# Fitting a helical minibinder to a STAS domain

The starting design is a 66-residue minibinder that lays its second and third helices against a STAS domain-containing protein from Eubacteriales.

Target: MRMEIDLPLLLPYVEKIRQRLLDQAAGVRRIVFTAPGLDAAGLQLIVALQKEFPHVAVELAPEGPGEIFRELLAGEVRPGV

Starting design: DAWDEIAERIERVSRSKKKVGEGLRALFRSDKRRVRKAGLSREERERVKRELFEYYEEVIDFFASR

In silico complex, binder last:
Amino acid sequence: MRMEIDLPLLLPYVEKIRQRLLDQAAGVRRIVFTAPGLDAAGLQLIVALQKEFPHVAVELAPEGPGEIFRELLAGEVRPGV
Amino acid sequence: DAWDEIAERIERVSRSKKKVGEGLRALFRSDKRRVRKAGLSREERERVKRELFEYYEEVIDFFASR
């Protein structure tokens, strides 16, 4: 099941995003963030997602610093690099 | 100040995890610009900086431990 989130991953919105995820995350295998924007609060939320739902794929909007973290999050489970 | 502490920790993780460091530097540059342009009062700005510092600490610990 795929879940789209149209709120930016920024400090003013992360609490609303977190609440929506808590309400709807059961059975979700892919979360897609469609709104542009990323700050440290948003990135921390994604880190928490990876820790709590390690089998859920997280996709970020292709803008700015989000691109590099999409690659890093995908590669962080590989040992040795 | 909080900006200086964030920068120092990014440099530290950069020594062992180059791509993580590159991503965090780009994110930090973007965050500083966003806070500067937000039109915040001095008190609001200091509060946001402290919140971001705590988030940076958590993110750095995560990527540094992997």

Binder helix 2 crosses the target's Leu38–Asp39 loop and the helix bearing Pro65, Phe69 and Leu72. Binder helix 3 follows the target helix from Ala40 to Lys51. All structures and effects here are computed by a structure prediction model, not measured. Each step mutates the current lead, the best design so far.

## Nonpolar contacts on both helices

Step 1. Binder Val48 only grazes target Leu11. What does Val48 to Trp do?

Result: The variant is expected to bind about equally well, and the current lead stays. Tryptophan also just brushes Leu11, so its bulk apparently adds little.

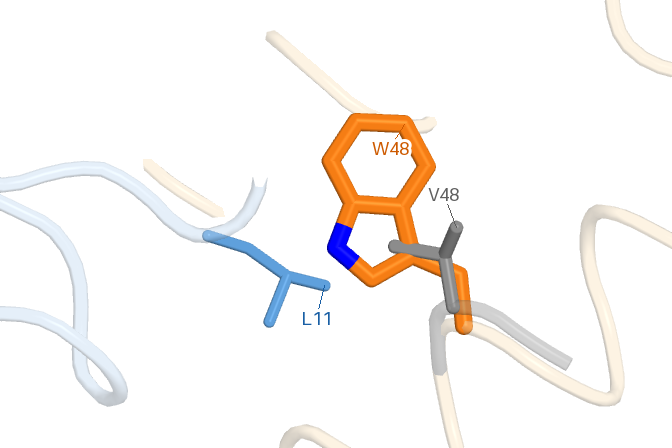
Val48 to Trp beside target Leu11, with the old side chain gray, the new one orange and target residues blue. In every panel, a dashed line is a polar contact in that particular model; some don't hold up in repeat predictions, and the text doesn't count them.

Step 2. Binder Leu24 rests on target Phe69, and binder Phe63 on target Phe69, Leu72 and Leu73. What about Leu24 to Arg with Phe63 to Leu?

Result: A far weaker binder is expected, with no reliable placement on the target. Adding charge and removing a ring could both disrupt this oily patch.

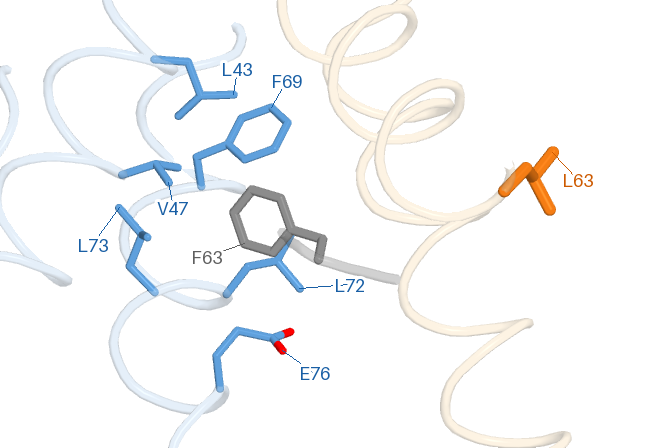
Phe63 to Leu, overlaid on the earlier pose, near target Phe69, Leu72 and Leu73.

Step 3. Binder Leu27 meets target Leu38, Asp39 and Pro65, while binder Val59 meets target Leu43 and Gln44. How do Leu27 to Ser and Val59 to Thr fare?

Result: This design is expected to be a much weaker binder, and its position is uncertain. Both mutations put hydroxyls where burial probably favors hydrocarbon.

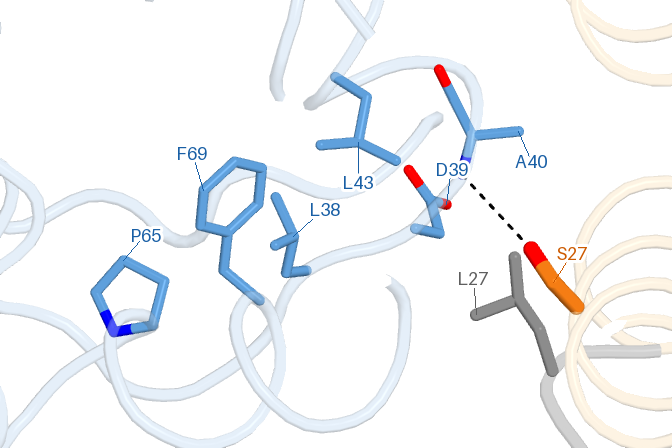
Leu27 to Ser among target Leu38, Asp39 and Pro65.

Step 4. What does Val59 to Thr do alone, where valine lies against target Leu43 and Gln44?

Result: It is expected to be a weaker binder, again without a dependable pose. Threonine has nearly valine's shape, which points to polarity as the problem. The larger drop in step 3 suggests that Ser27 did additional harm.

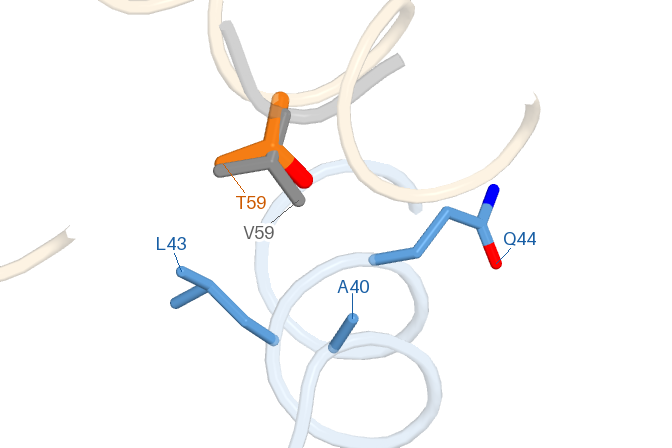
Val59 to Thr near target Ala40, Leu43 and Gln44.

## Around target Leu72 and beyond

Step 5. Binder Lys19 skims target Ile68, Glu71 and Leu72, and binder Val20 leans on that leucine. What follows from Lys19 to Arg with Val20 to Ala?

Result: The pair is expected to make a stronger binder and becomes the current lead. Arg19 forms a salt bridge with target Glu71 and lies against Leu72, which Ala20 hardly reaches. Binder Leu27 also gains target Ala40 and Leu43. The charge pairing is a plausible cause, though the smaller alanine may help the helix settle.

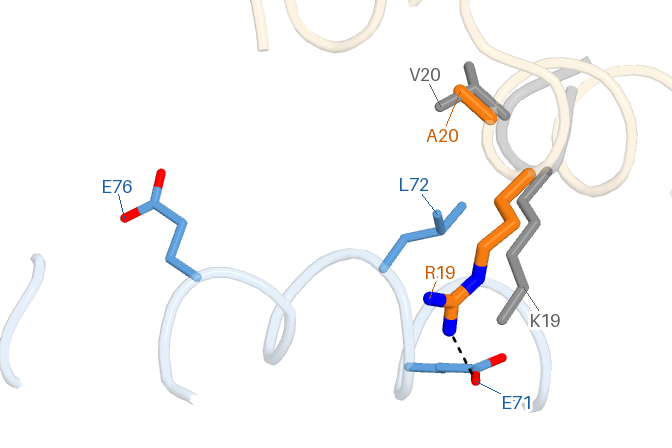
Lys19 to Arg and Val20 to Ala beside target Glu71 and Leu72.

Step 6. Binder Val59 touches target Leu43 and Gln44, and binder Phe63 now reaches target Leu43, Val47, Phe69, Leu72 and Leu73. What about Val59 to Ile with Phe63 to Leu?

Result: A weaker binder is expected. Ile59 adds target Ala40, but Leu63 keeps only Phe69 and Leu72. Binder Phe62 gains target Gln50, while binder Leu27 loses target Pro65. The ring's lost reach may outweigh the gains, although neither mutation is isolated.

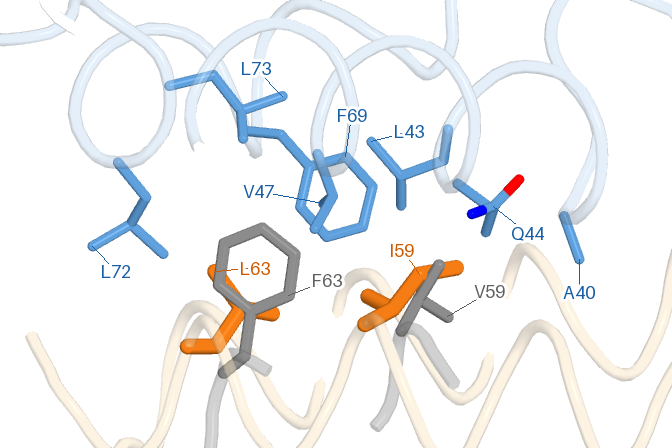
Val59 to Ile and Phe63 to Leu near target Leu43, Gln44, Phe69 and Leu72.

Step 7. The binder's terminal Arg66 lies against target Glu76. What does Arg66 to Gln do?

Result: This variant is expected to be a stronger binder and is carried forward. Gln66 merely brushes target Val77, so the contacts do not explain the gain.

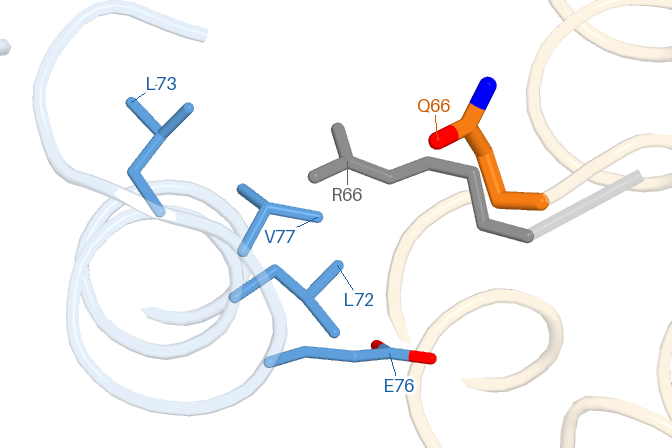
Arg66 to Gln near target Glu76 and Val77.

## The target's Asp39 loop and neighboring helices

Step 8. Binder Asp31 sits against the like-charged target Asp39 and hydrogen-bonds to the backbone of target Ala40. Binder Phe63 now contacts target Leu43 and Phe69. How do Asp31 to Phe and Phe63 to Asn fare?

Result: The expectation is a far weaker binder, which cannot be placed reliably. Losing either the hydrogen bond or the aromatic packing could be responsible.

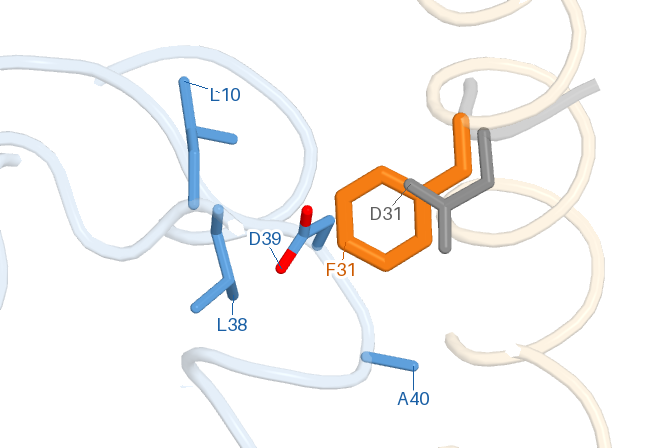
Asp31 to Phe, overlaid on the earlier pose, near target Asp39 and Ala40.

Step 9. Binder Glu58 hydrogen-bonds to target Gln44, and binder Phe62 covers target Val47 and Lys51. What about Glu58 to His with Phe62 to Val?

Result: It is expected to be a much weaker binder, with no clear docking position. Histidine may miss the hydrogen bond, and valine probably covers less surface than the ring.

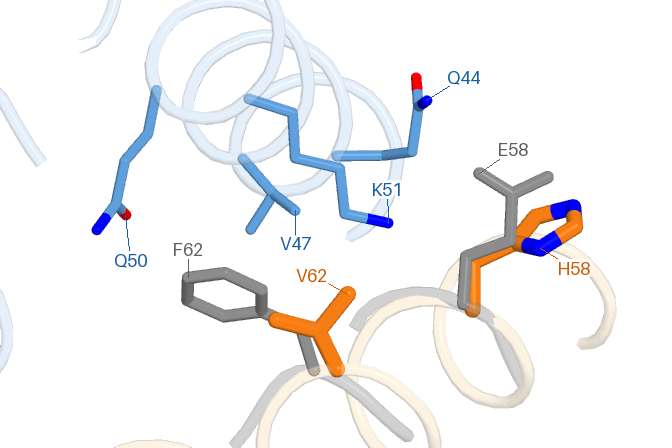
Glu58 to His and Phe62 to Val, overlaid on the earlier pose, near target Gln44, Val47 and Lys51.

Step 10. What does Phe63 to Ala do alone, where the ring meets target Leu43 and Phe69?

Result: A far weaker binder is expected, and no trustworthy pose emerges. A methyl group likely cannot fill the space between these target helices.

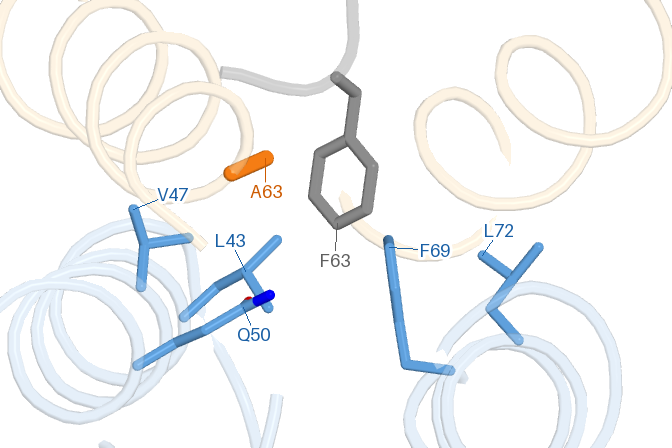
Phe63 to Ala, overlaid on the earlier pose, near target Leu43 and Phe69.

Step 11. Binder Asp31 bonds to the backbone of target Ala40, close to the negative charge of target Asp39. How does Asp31 to Met fare?

Result: This mutation is expected to give a much weaker binder, its placement unresolved. The hydrogen bond seems to be worth more than relief from charge repulsion.

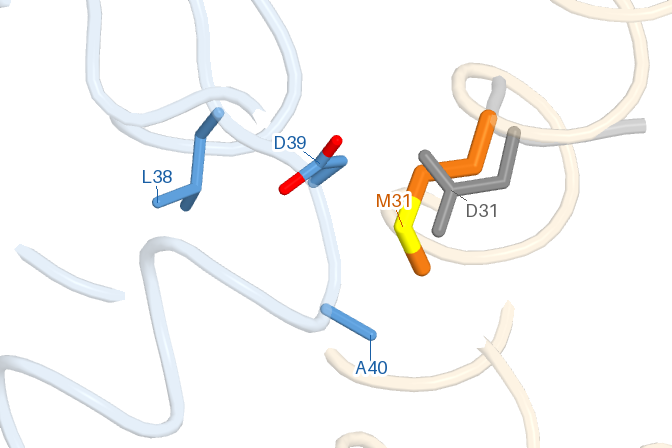
Asp31 to Met, overlaid on the earlier pose, near target Leu38, Asp39 and Ala40.

## Around target Pro65, Leu11 and Gln44

Step 12. Binder Ser30 touches target Pro65, and binder Tyr55 spans target Leu11, Ala40, Ala41 and Gln44. What follows from Ser30 to Glu with Tyr55 to Ala?

Result: The design is expected to be a stronger binder and takes over as the current lead. Glu30 keeps target Pro65, Ala55 keeps target Ala40 and Gln44, and binder Arg34 gains target Asp39. Removing the bulky ring may improve the fit, but Glu30 could also contribute.

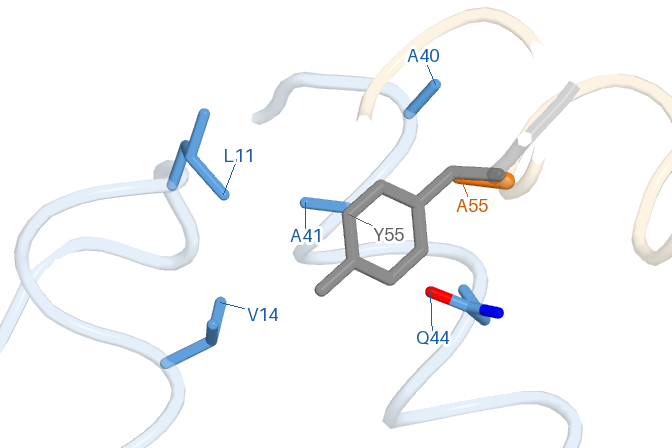
Tyr55 to Ala near target Leu11, Ala40, Ala41 and Gln44.

Step 13. Binder Ala26 rests on target Pro65, while binder Leu52 skims target Asp39, Ala40 and Ala41. What about Ala26 to Glu with Leu52 to Gly?

Result: A much weaker binder is expected, with an uncertain pose. Glutamate may crowd the proline, and flexible glycine may destabilize helix 3.

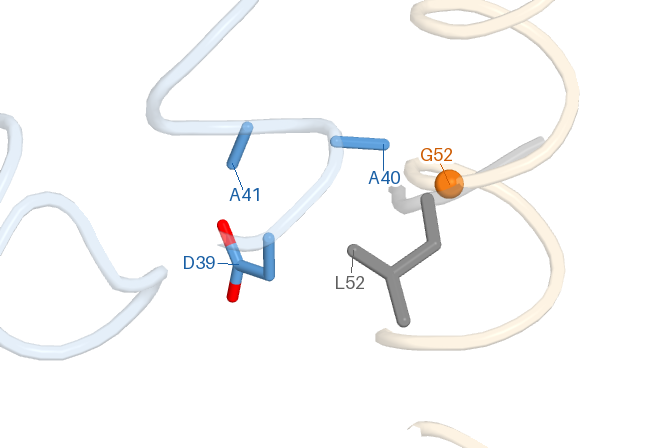
Leu52 to Gly, overlaid on the earlier pose, near target Asp39, Ala40 and Ala41.

Step 14. Binder Leu27 nestles among target Leu38, Asp39, Ala40, Leu43 and Pro65, and binder Glu58 bonds to target Gln44. How do Leu27 to Phe and Glu58 to Asn fare?

Result: Together they are expected to make a far weaker binder, lacking a reliable placement. The ring may fit poorly, and asparagine may be a poorer partner for Gln44.

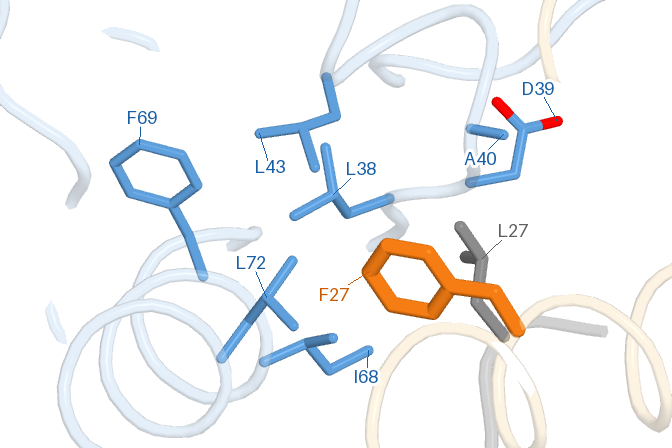
Leu27 to Phe among target Leu38, Leu43 and Phe69.

Step 15. Binder Glu51 touches target Leu11, and binder Glu58 both lies against and hydrogen-bonds to target Gln44. What about Glu51 to Ile with Glu58 to Asp?

Result: A stronger binder is expected, and both mutations join the current lead. Ile51 retains the Leu11 contact, and the shorter Asp58 preserves the hydrogen bond. A nonpolar partner probably suits leucine better, though either mutation could supply the gain.

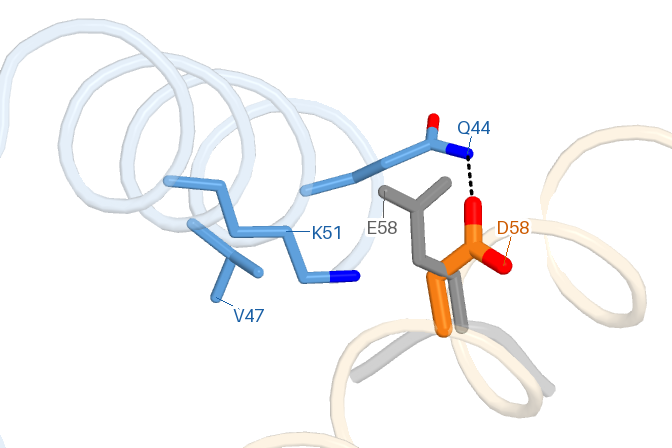
Glu58 to Asp near target Gln44, Val47 and Lys51.

Step 16. Binder Leu27 now contacts target Leu38, Asp39, Ala40, Pro65 and Phe69. What does Leu27 to Phe do alone?

Result: It is expected to be a far weaker binder. The ring gains target Leu43 but loses Asp39 and Ala40. Elsewhere, binder Arg19, Arg34 and Ile51 lose their packing against target Leu72, Asp39 and Leu11, respectively. An oversized side chain here seems to shift the whole interface.

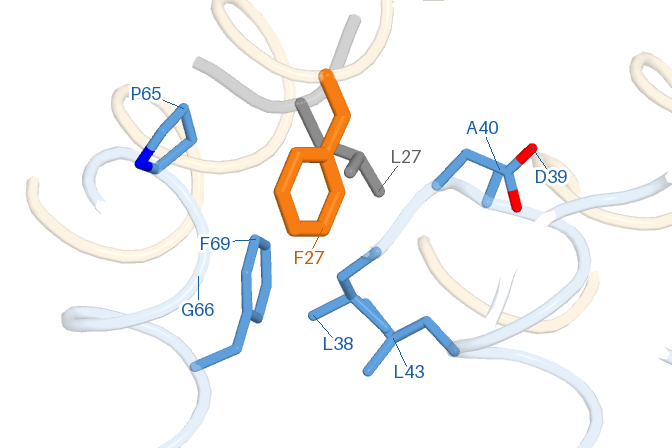
Leu27 to Phe among target Leu38, Leu43, Pro65 and Phe69.

## The whole interface

The best design comes from step 15 and is expected to be a far stronger binder than the start. Its new residues are Arg19, Ala20, Glu30, Ile51, Ala55, Asp58 and Gln66.

Final design: DAWDEIAERIERVSRSKKRAGEGLRALFREDKRRVRKAGLSREERERVKRILFEAYEDVIDFFASQ

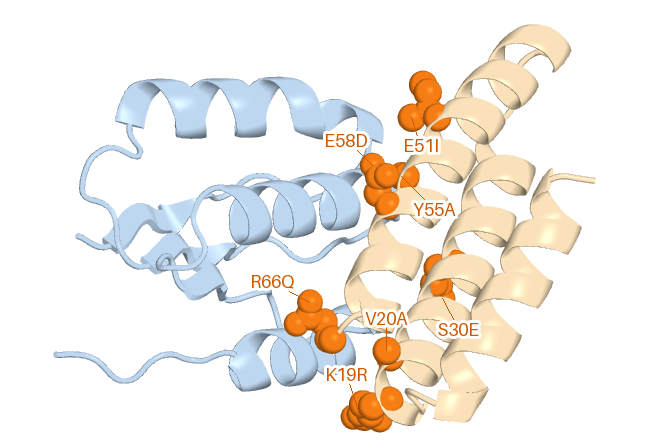
The final complex, with the target pale blue, the binder pale orange and changed side chains as orange spheres.

The predictions favor a closely fitted nonpolar core on the binder: leucine at 27 beside the target loop, valine at 59 against target Leu43, and phenylalanine at 63 reaching target Leu43 and Phe69. Binder Leu24 and Phe62 extend this surface, though they were only mutated in pairs.

Around that core, they favor binder Asp31 bonding to the backbone of target Ala40. Paired mutations also support arginine at 19 facing target Glu71, an acid at 58 for target Gln44, a nonpolar residue at 51 by target Leu11, and a small one at 55.

They argue against an aromatic ring at 27, hydroxyls in the core, shrinking Phe63, and trading Asp31 for a hydrophobic residue, however awkward its neighboring charge looks.